Student: The target is a SmpA / OmlA family protein from Flavobacteriaceae: MKFRILTLILIILTSCINETKFDSEVWNKKGVDWQVTDFREKMVADLIKSDTLIGLNKIELFELIGKPGREFDNKLEYLVREKYEWNVDPEYIKYLWVDLDKNGIVTNCYLEKTR

The starting nanobody is: QVQLVESGGGVVQPGRSLRLSCAASGSVSSILAVGWYRQAPGKQRELVASINSKLGLKNYADSVKGRFTISRDNSKNTMYLQMNSLKPEDTAVYYCYALARRDRTEYSTYAEDYWGQGTQVTVSS

Where do they meet?

Tutor: Mainly along the target's helix and loop from Ile48 to Asn57, and its strand from Ile105 to Leu111, which pairs with the binder's CDR3 backbone. Numbering is sequential along each chain, not an antibody scheme. All structures and outcomes here are computed, not measured.

Student: The starting design is our template. Its CDR3 Arg101 forms a salt bridge with target Asp51. What does Arg101Asp do?

Tutor: It is predicted to bind more weakly. The bridge disappears, and binder Arg104 loses packing too. Aspartate probably repels the target's carboxylate.

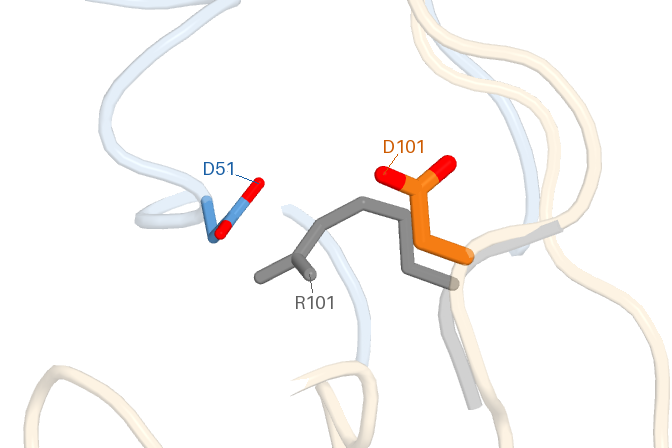
Arg101Asp near target Asp51, with the old side chain gray, the new one orange and target residues blue. Each close-up shows one of several predicted models, with close polar atoms joined by dashes; the description keeps to bonds found in a majority of the models.

Student: And Ala111Ser? This CDR3 alanine hydrogen-bonds through its backbone to target Thr107 and Asn108.

Tutor: The candidate is predicted to bind more tightly and becomes the template. Serine keeps those bonds and adds one to the Thr107 backbone, so its hydroxyl likely reinforces the strand pairing.

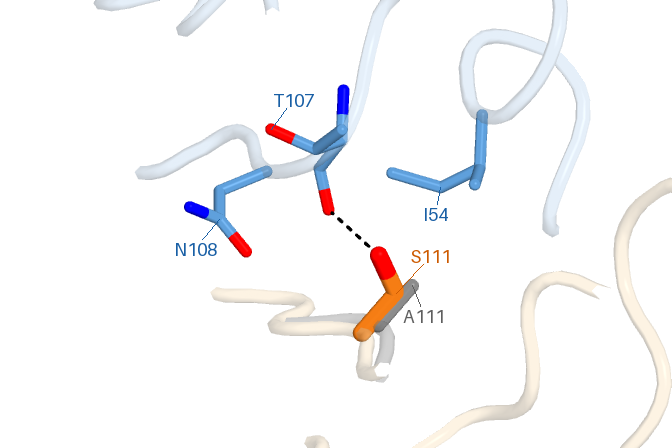
Ala111Ser with target Ile54, Thr107 and Asn108.

Student: What about Lys58Ile + Tyr110Arg? CDR2 Lys58 grazes target Glu60, while CDR3 Tyr110 rests on target Asn108 and Tyr110.

Tutor: Predicted binding is about the same, so the template stays. Isoleucine remains peripheral, and arginine keeps the Asn108 contact, which may be enough.

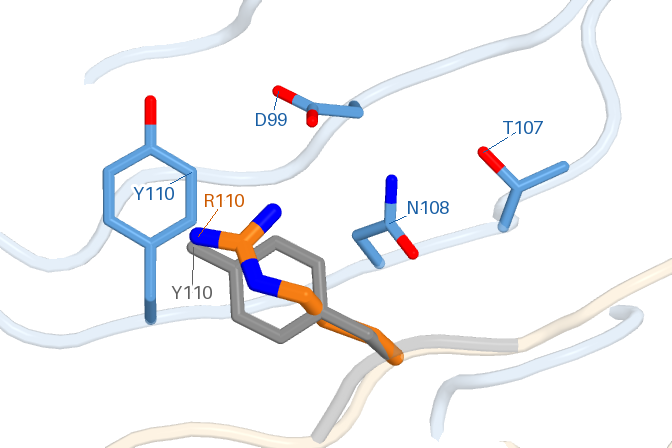
Tyr110Arg with target Asn108 and Tyr110.

Student: Leu32Asn + Lys54His? CDR1 Leu32 lies against target Asp51 and Ile54, and CDR2 Lys54 against target Asp51 and Thr52.

Tutor: This pair is predicted to bind far more weakly. Asparagine hydrogen-bonds to Asp51, but histidine loses that residue, and binder Asn52 loses contacts with target Thr52 and Leu56. Less hydrophobic cover or less positive charge could be responsible.

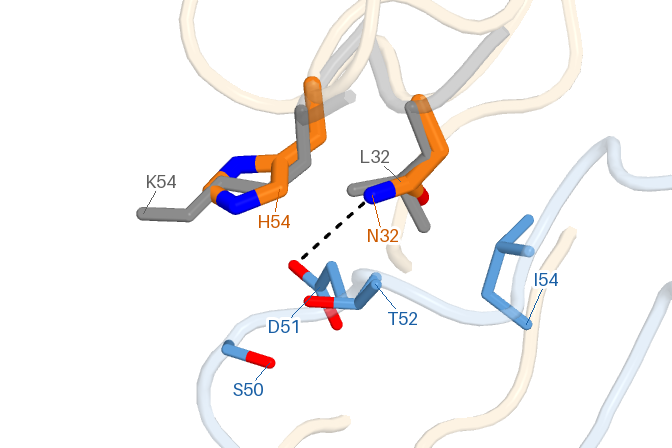
Leu32Asn + Lys54His with target Asp51, Thr52 and Ile54.

Student: CDR2 Asn52 hydrogen-bonds to the backbone of target Thr52 and Ile54, and CDR3 Leu99 touches target Ile54 and Thr107. How does Asn52Val + Leu99Phe fare?

Tutor: It is expected to bind much more weakly, and the model finds no reliable placement for it. Valine's side chain cannot hydrogen-bond, and phenylalanine may crowd the interface, but their effects cannot be separated.

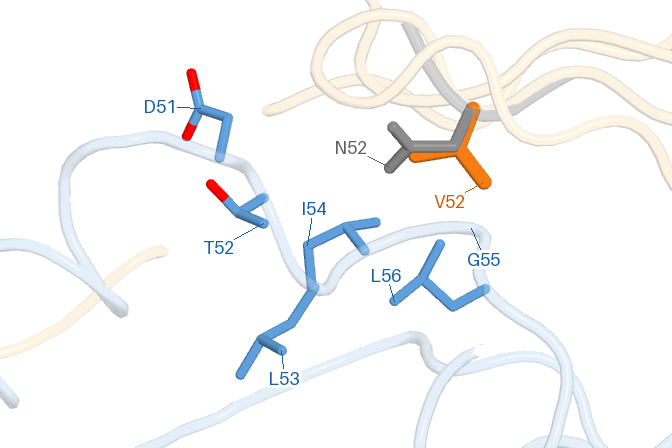
Asn52Val, laid onto the template's pose, with target Thr52, Ile54 and Leu56.

Student: CDR3 Arg104 lies along target Lys49, bonds to its backbone and forms a salt bridge with Asp51. What about Arg104Gln?

Tutor: Tighter binding is predicted, making this the new template. Glutamine keeps the Lys49 contacts and hydrogen-bonds to Asp51. A neutral amide plausibly serves both without placing positive charge beside the lysine.

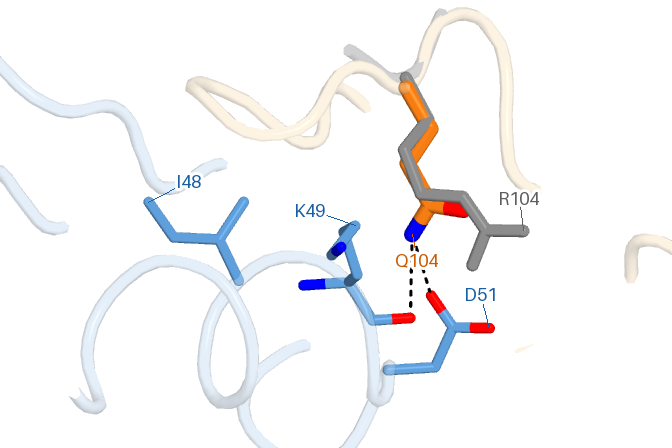
Arg104Gln with target Ile48, Lys49 and Asp51.

Student: Ser108Val, where CDR3 touches the target's Tyr110?

Tutor: Predicted binding hardly moves, and serine stays. Valine meets the same ring, apparently gaining little from being more hydrophobic.

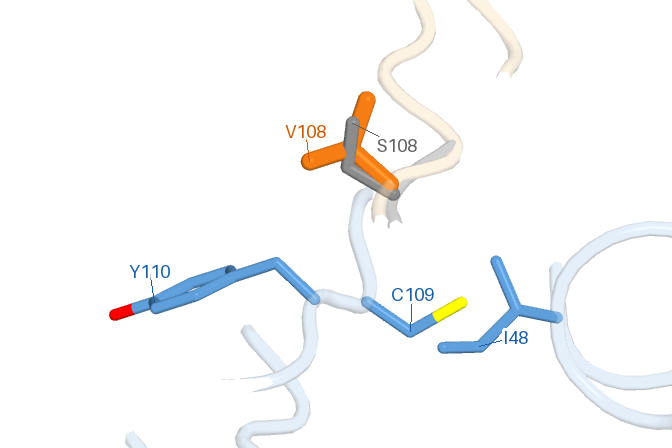
Ser108Val with target Ile48, Cys109 and Tyr110.

Student: What about Asn52Gln + Ser108Phe, changing both the amide that holds the target loop and that serine?

Tutor: It is predicted to bind more tightly and takes over as template. Glutamine keeps asparagine's contacts, adds a bond to the target's Asp51 backbone and touches Gly55. Phenylalanine sits on target Tyr110, while binder Leu47 leaves target Ile105. Glutamine's longer reach is an attractive explanation, but either mutation could contribute.

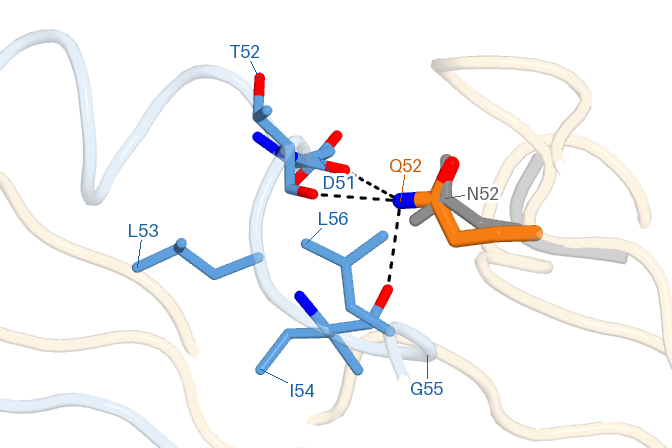
Asn52Gln with the target loop from Asp51 to Leu56.

Student: CDR3 Tyr107 pairs backbone to backbone with target Leu111. Does Tyr107Phe matter?

Tutor: Predicted binding is essentially unchanged, so tyrosine remains. The pairing persists, and the hydroxyl seems dispensable.

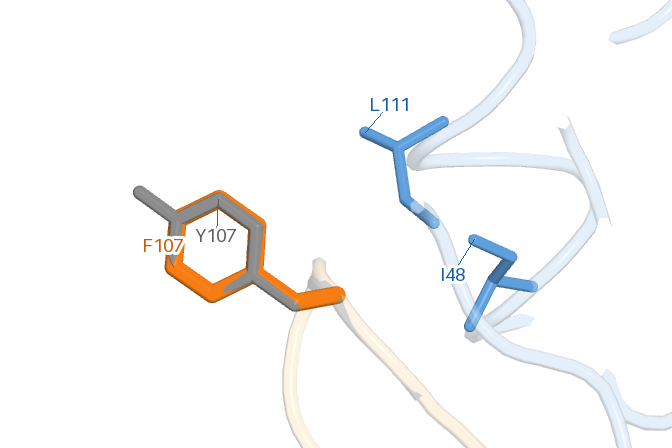
Tyr107Phe with target Ile48 and Leu111.

Student: Gln52Lys + Tyr110Arg? The glutamine holds the target loop's backbone, and the tyrosine leans on target Asn108.

Tutor: That candidate is predicted to bind more weakly. Lysine gains a salt bridge with target Glu60 but gives up the backbone bonds, and binder Asn59 loses its bond to target Asn57. Arginine still touches Asn108 and was tolerated in an earlier pair, so lysine is the likelier cause.

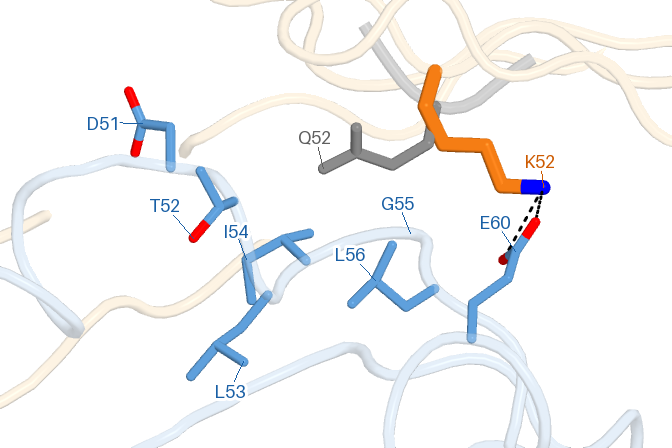
Gln52Lys with target Asp51, Thr52, Ile54, Gly55 and Glu60.

Student: Gln104Lys, at the position linking target Lys49 and Asp51?

Tutor: Weaker binding is predicted, even though lysine keeps the Lys49 contacts and forms a salt bridge with Asp51. As with arginine, repulsion from Lys49 may outweigh the bridge.

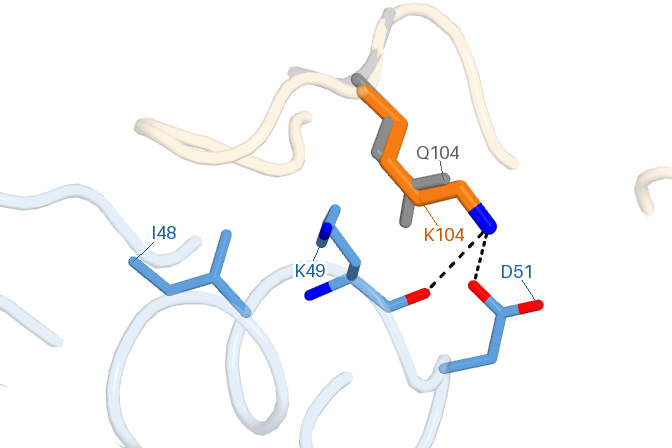
Gln104Lys with target Ile48, Lys49 and Asp51.

Student: And Tyr110Phe, on the binder ring beside target Asn108?

Tutor: Predicted binding stays level, and the template stands. Phenylalanine touches target Asn108 and Tyr110, while framework Tyr37 loses its bond to target Asn103. The changes may be minor or may cancel.

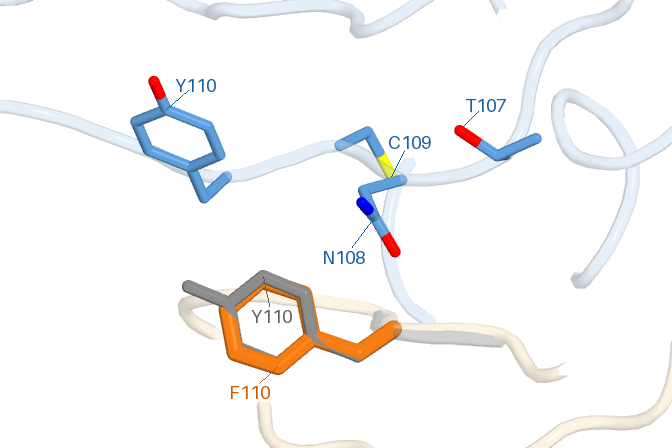
Tyr110Phe with target Asn108 and Tyr110.

Student: CDR2 Leu55 sits against target Thr52. What does Leu55Phe bring?

Tutor: No clear change in predicted binding, so leucine stays. The ring covers Thr52 too. Binder Lys54 trades packing for hydrogen bonds and Gln52 loses its bond to target Asp51, seemingly an even exchange.

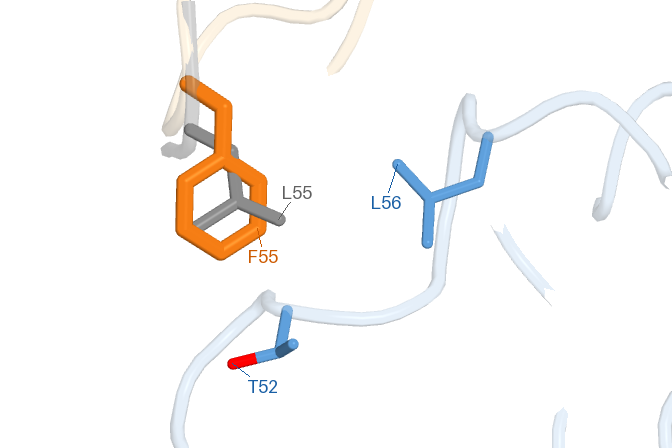
Leu55Phe with target Thr52 and Leu56.

Student: Does Tyr110Leu alter that packing on target Asn108?

Tutor: The candidate is predicted to bind about as well and is not adopted. Leucine keeps the contact, suggesting that a ring is unnecessary.

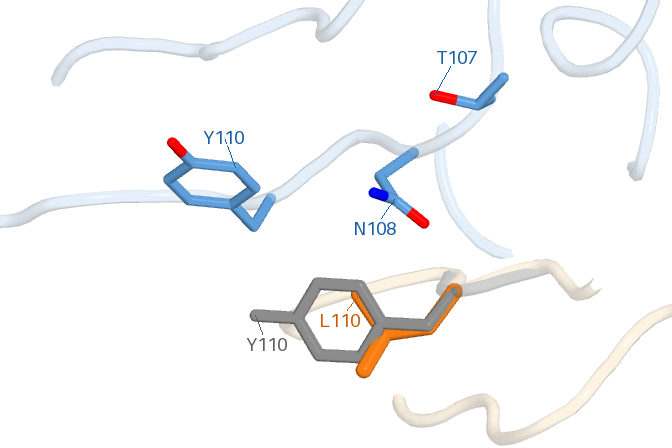
Tyr110Leu with target Thr107, Asn108 and Tyr110.

Student: Gln104Lys + Phe108Ala? The glutamine meets target Lys49 and Asp51, and the phenylalanine target Tyr110.

Tutor: Together they are predicted to bind more weakly. Lysine again bridges to Asp51, and alanine still touches Tyr110. Since lysine alone already fares worse, this says little about the ring.

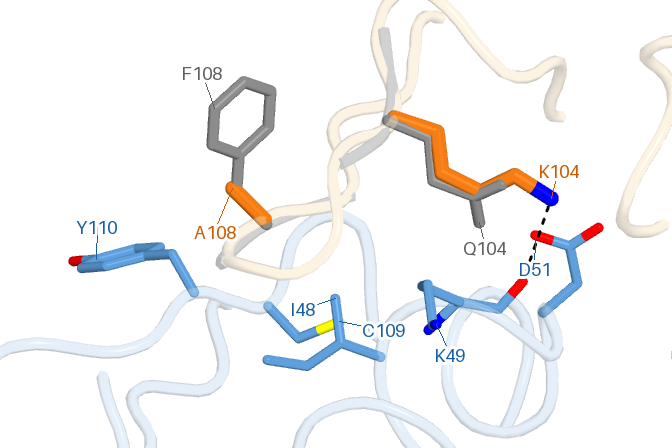
Gln104Lys + Phe108Ala with target Lys49, Asp51 and Tyr110.

Student: And Gln104Lys + Ser111Thr, which also changes the serine bonded to target Thr107 and Asn108?

Tutor: It too is expected to bind more weakly. Threonine adds packing on target Ile54 and Thr107 but loses the backbone-to-backbone bond with Thr107. The lysine, contacting the target as before, could account for the decline.

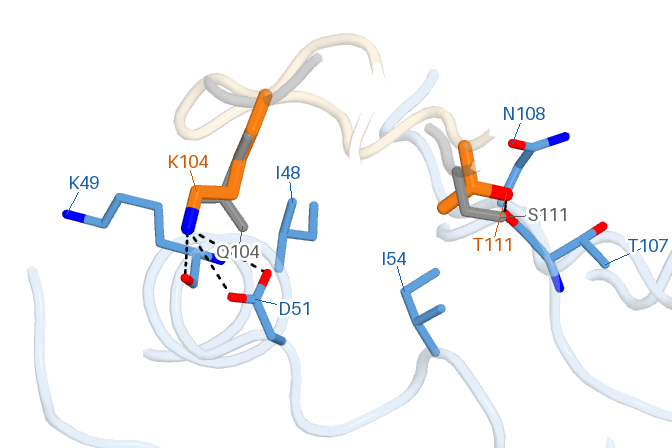
Gln104Lys + Ser111Thr with target Lys49, Asp51, Ile54 and Thr107.

Student: What about Gln52Asn + Gln104Arg, restoring the original residues against the target loop and Lys49?

Tutor: The prediction is weaker binding. Asparagine no longer reaches target Gly55 or the Asp51 backbone, and arginine brings back its salt bridge and its charge beside Lys49. This supports the glutamines as a pair without ranking them.

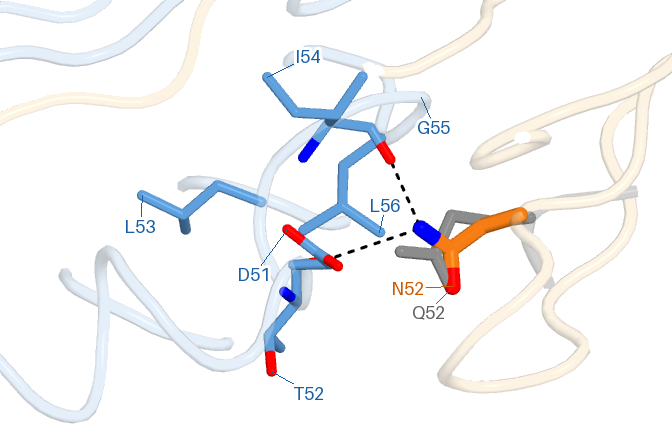
Gln52Asn with the target loop from Asp51 to Leu56.

Student: Gln104Tyr, putting a ring where the amide bonds to target Lys49 and Asp51?

Tutor: It is predicted to bind more weakly. Tyrosine finds no stable contact, and binder Leu99 slips off target Ile54. Neutrality is apparently not enough, and the shape must fit too.

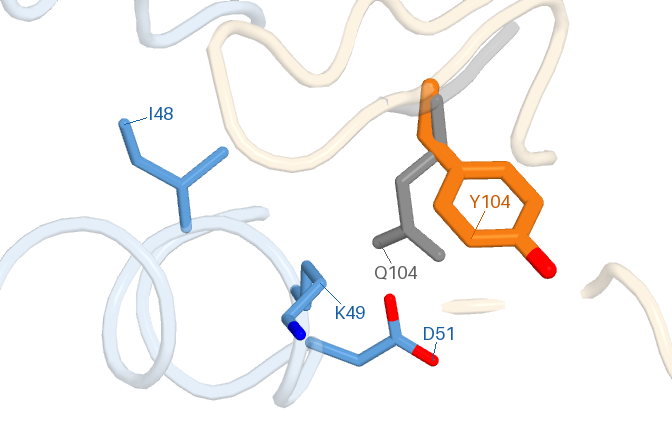
Gln104Tyr with target Ile48, Lys49 and Asp51.

Student: And Ser111Thr alone, against target Thr107 and Asn108?

Tutor: Predicted binding is similar, so serine stays. Threonine packs on target Ile54 and Thr107 and adds a bond to Asn108, perhaps offsetting the lost backbone pairing with Thr107.

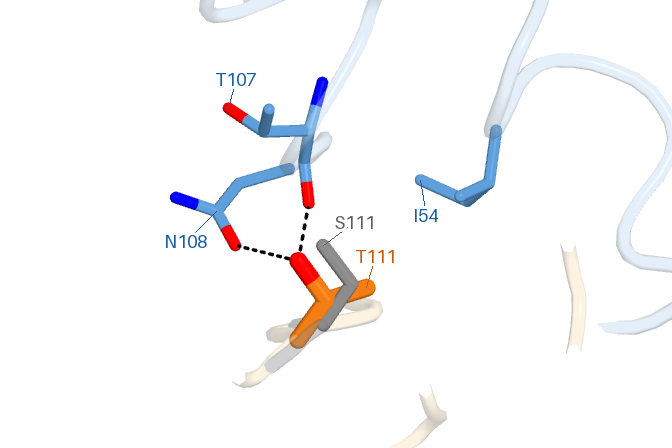
Ser111Thr with target Ile54, Thr107 and Asn108.

Student: Which design comes out best?

Tutor: The template carrying Asn52Gln + Arg104Gln + Ser108Phe + Ala111Ser. It has a confidently modelled interface and is predicted to bind far more tightly than the start. Its sequence is: QVQLVESGGGVVQPGRSLRLSCAASGSVSSILAVGWYRQAPGKQRELVASIQSKLGLKNYADSVKGRFTISRDNSKNTMYLQMNSLKPEDTAVYYCYALARRDQTEYFTYSEDYWGQGTQVTVSS

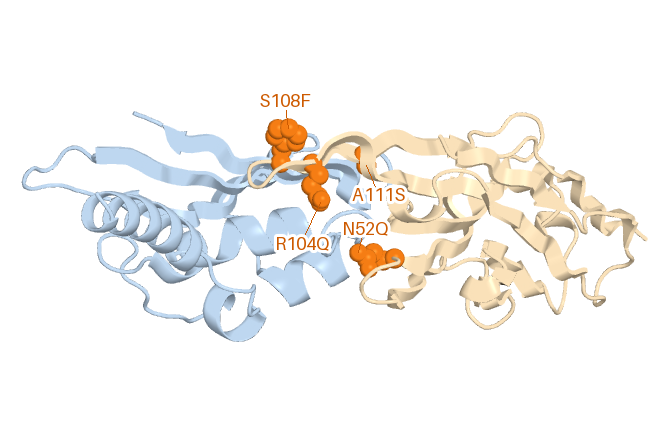
The final complex, with the target pale blue, the binder pale orange and side chains that differ from the start as orange spheres.

Student: So what does this target want from a binder?

Tutor: The predictions favor a CDR3 that pairs with the target's strand through binder positions 107, 109 and 111, with a small hydroxyl side chain at 111. Around target Asp51 they favor Arg101 for the salt bridge, but neutral Gln104 where target Lys49 is close. Binder position 52 appears to need an amide, probably glutamine, for the loop backbone. Leu32 and Leu99, which cover target Ile54, and the binder's Lys54 seem worth keeping, though each was changed only in a pair.

Binder positions 55, 108 and 110 tolerate some variety, as does the hydroxyl of Tyr107. The predictions argue against aspartate at 101, against positive charge or tyrosine at 104, and, less certainly, against valine or lysine at 52.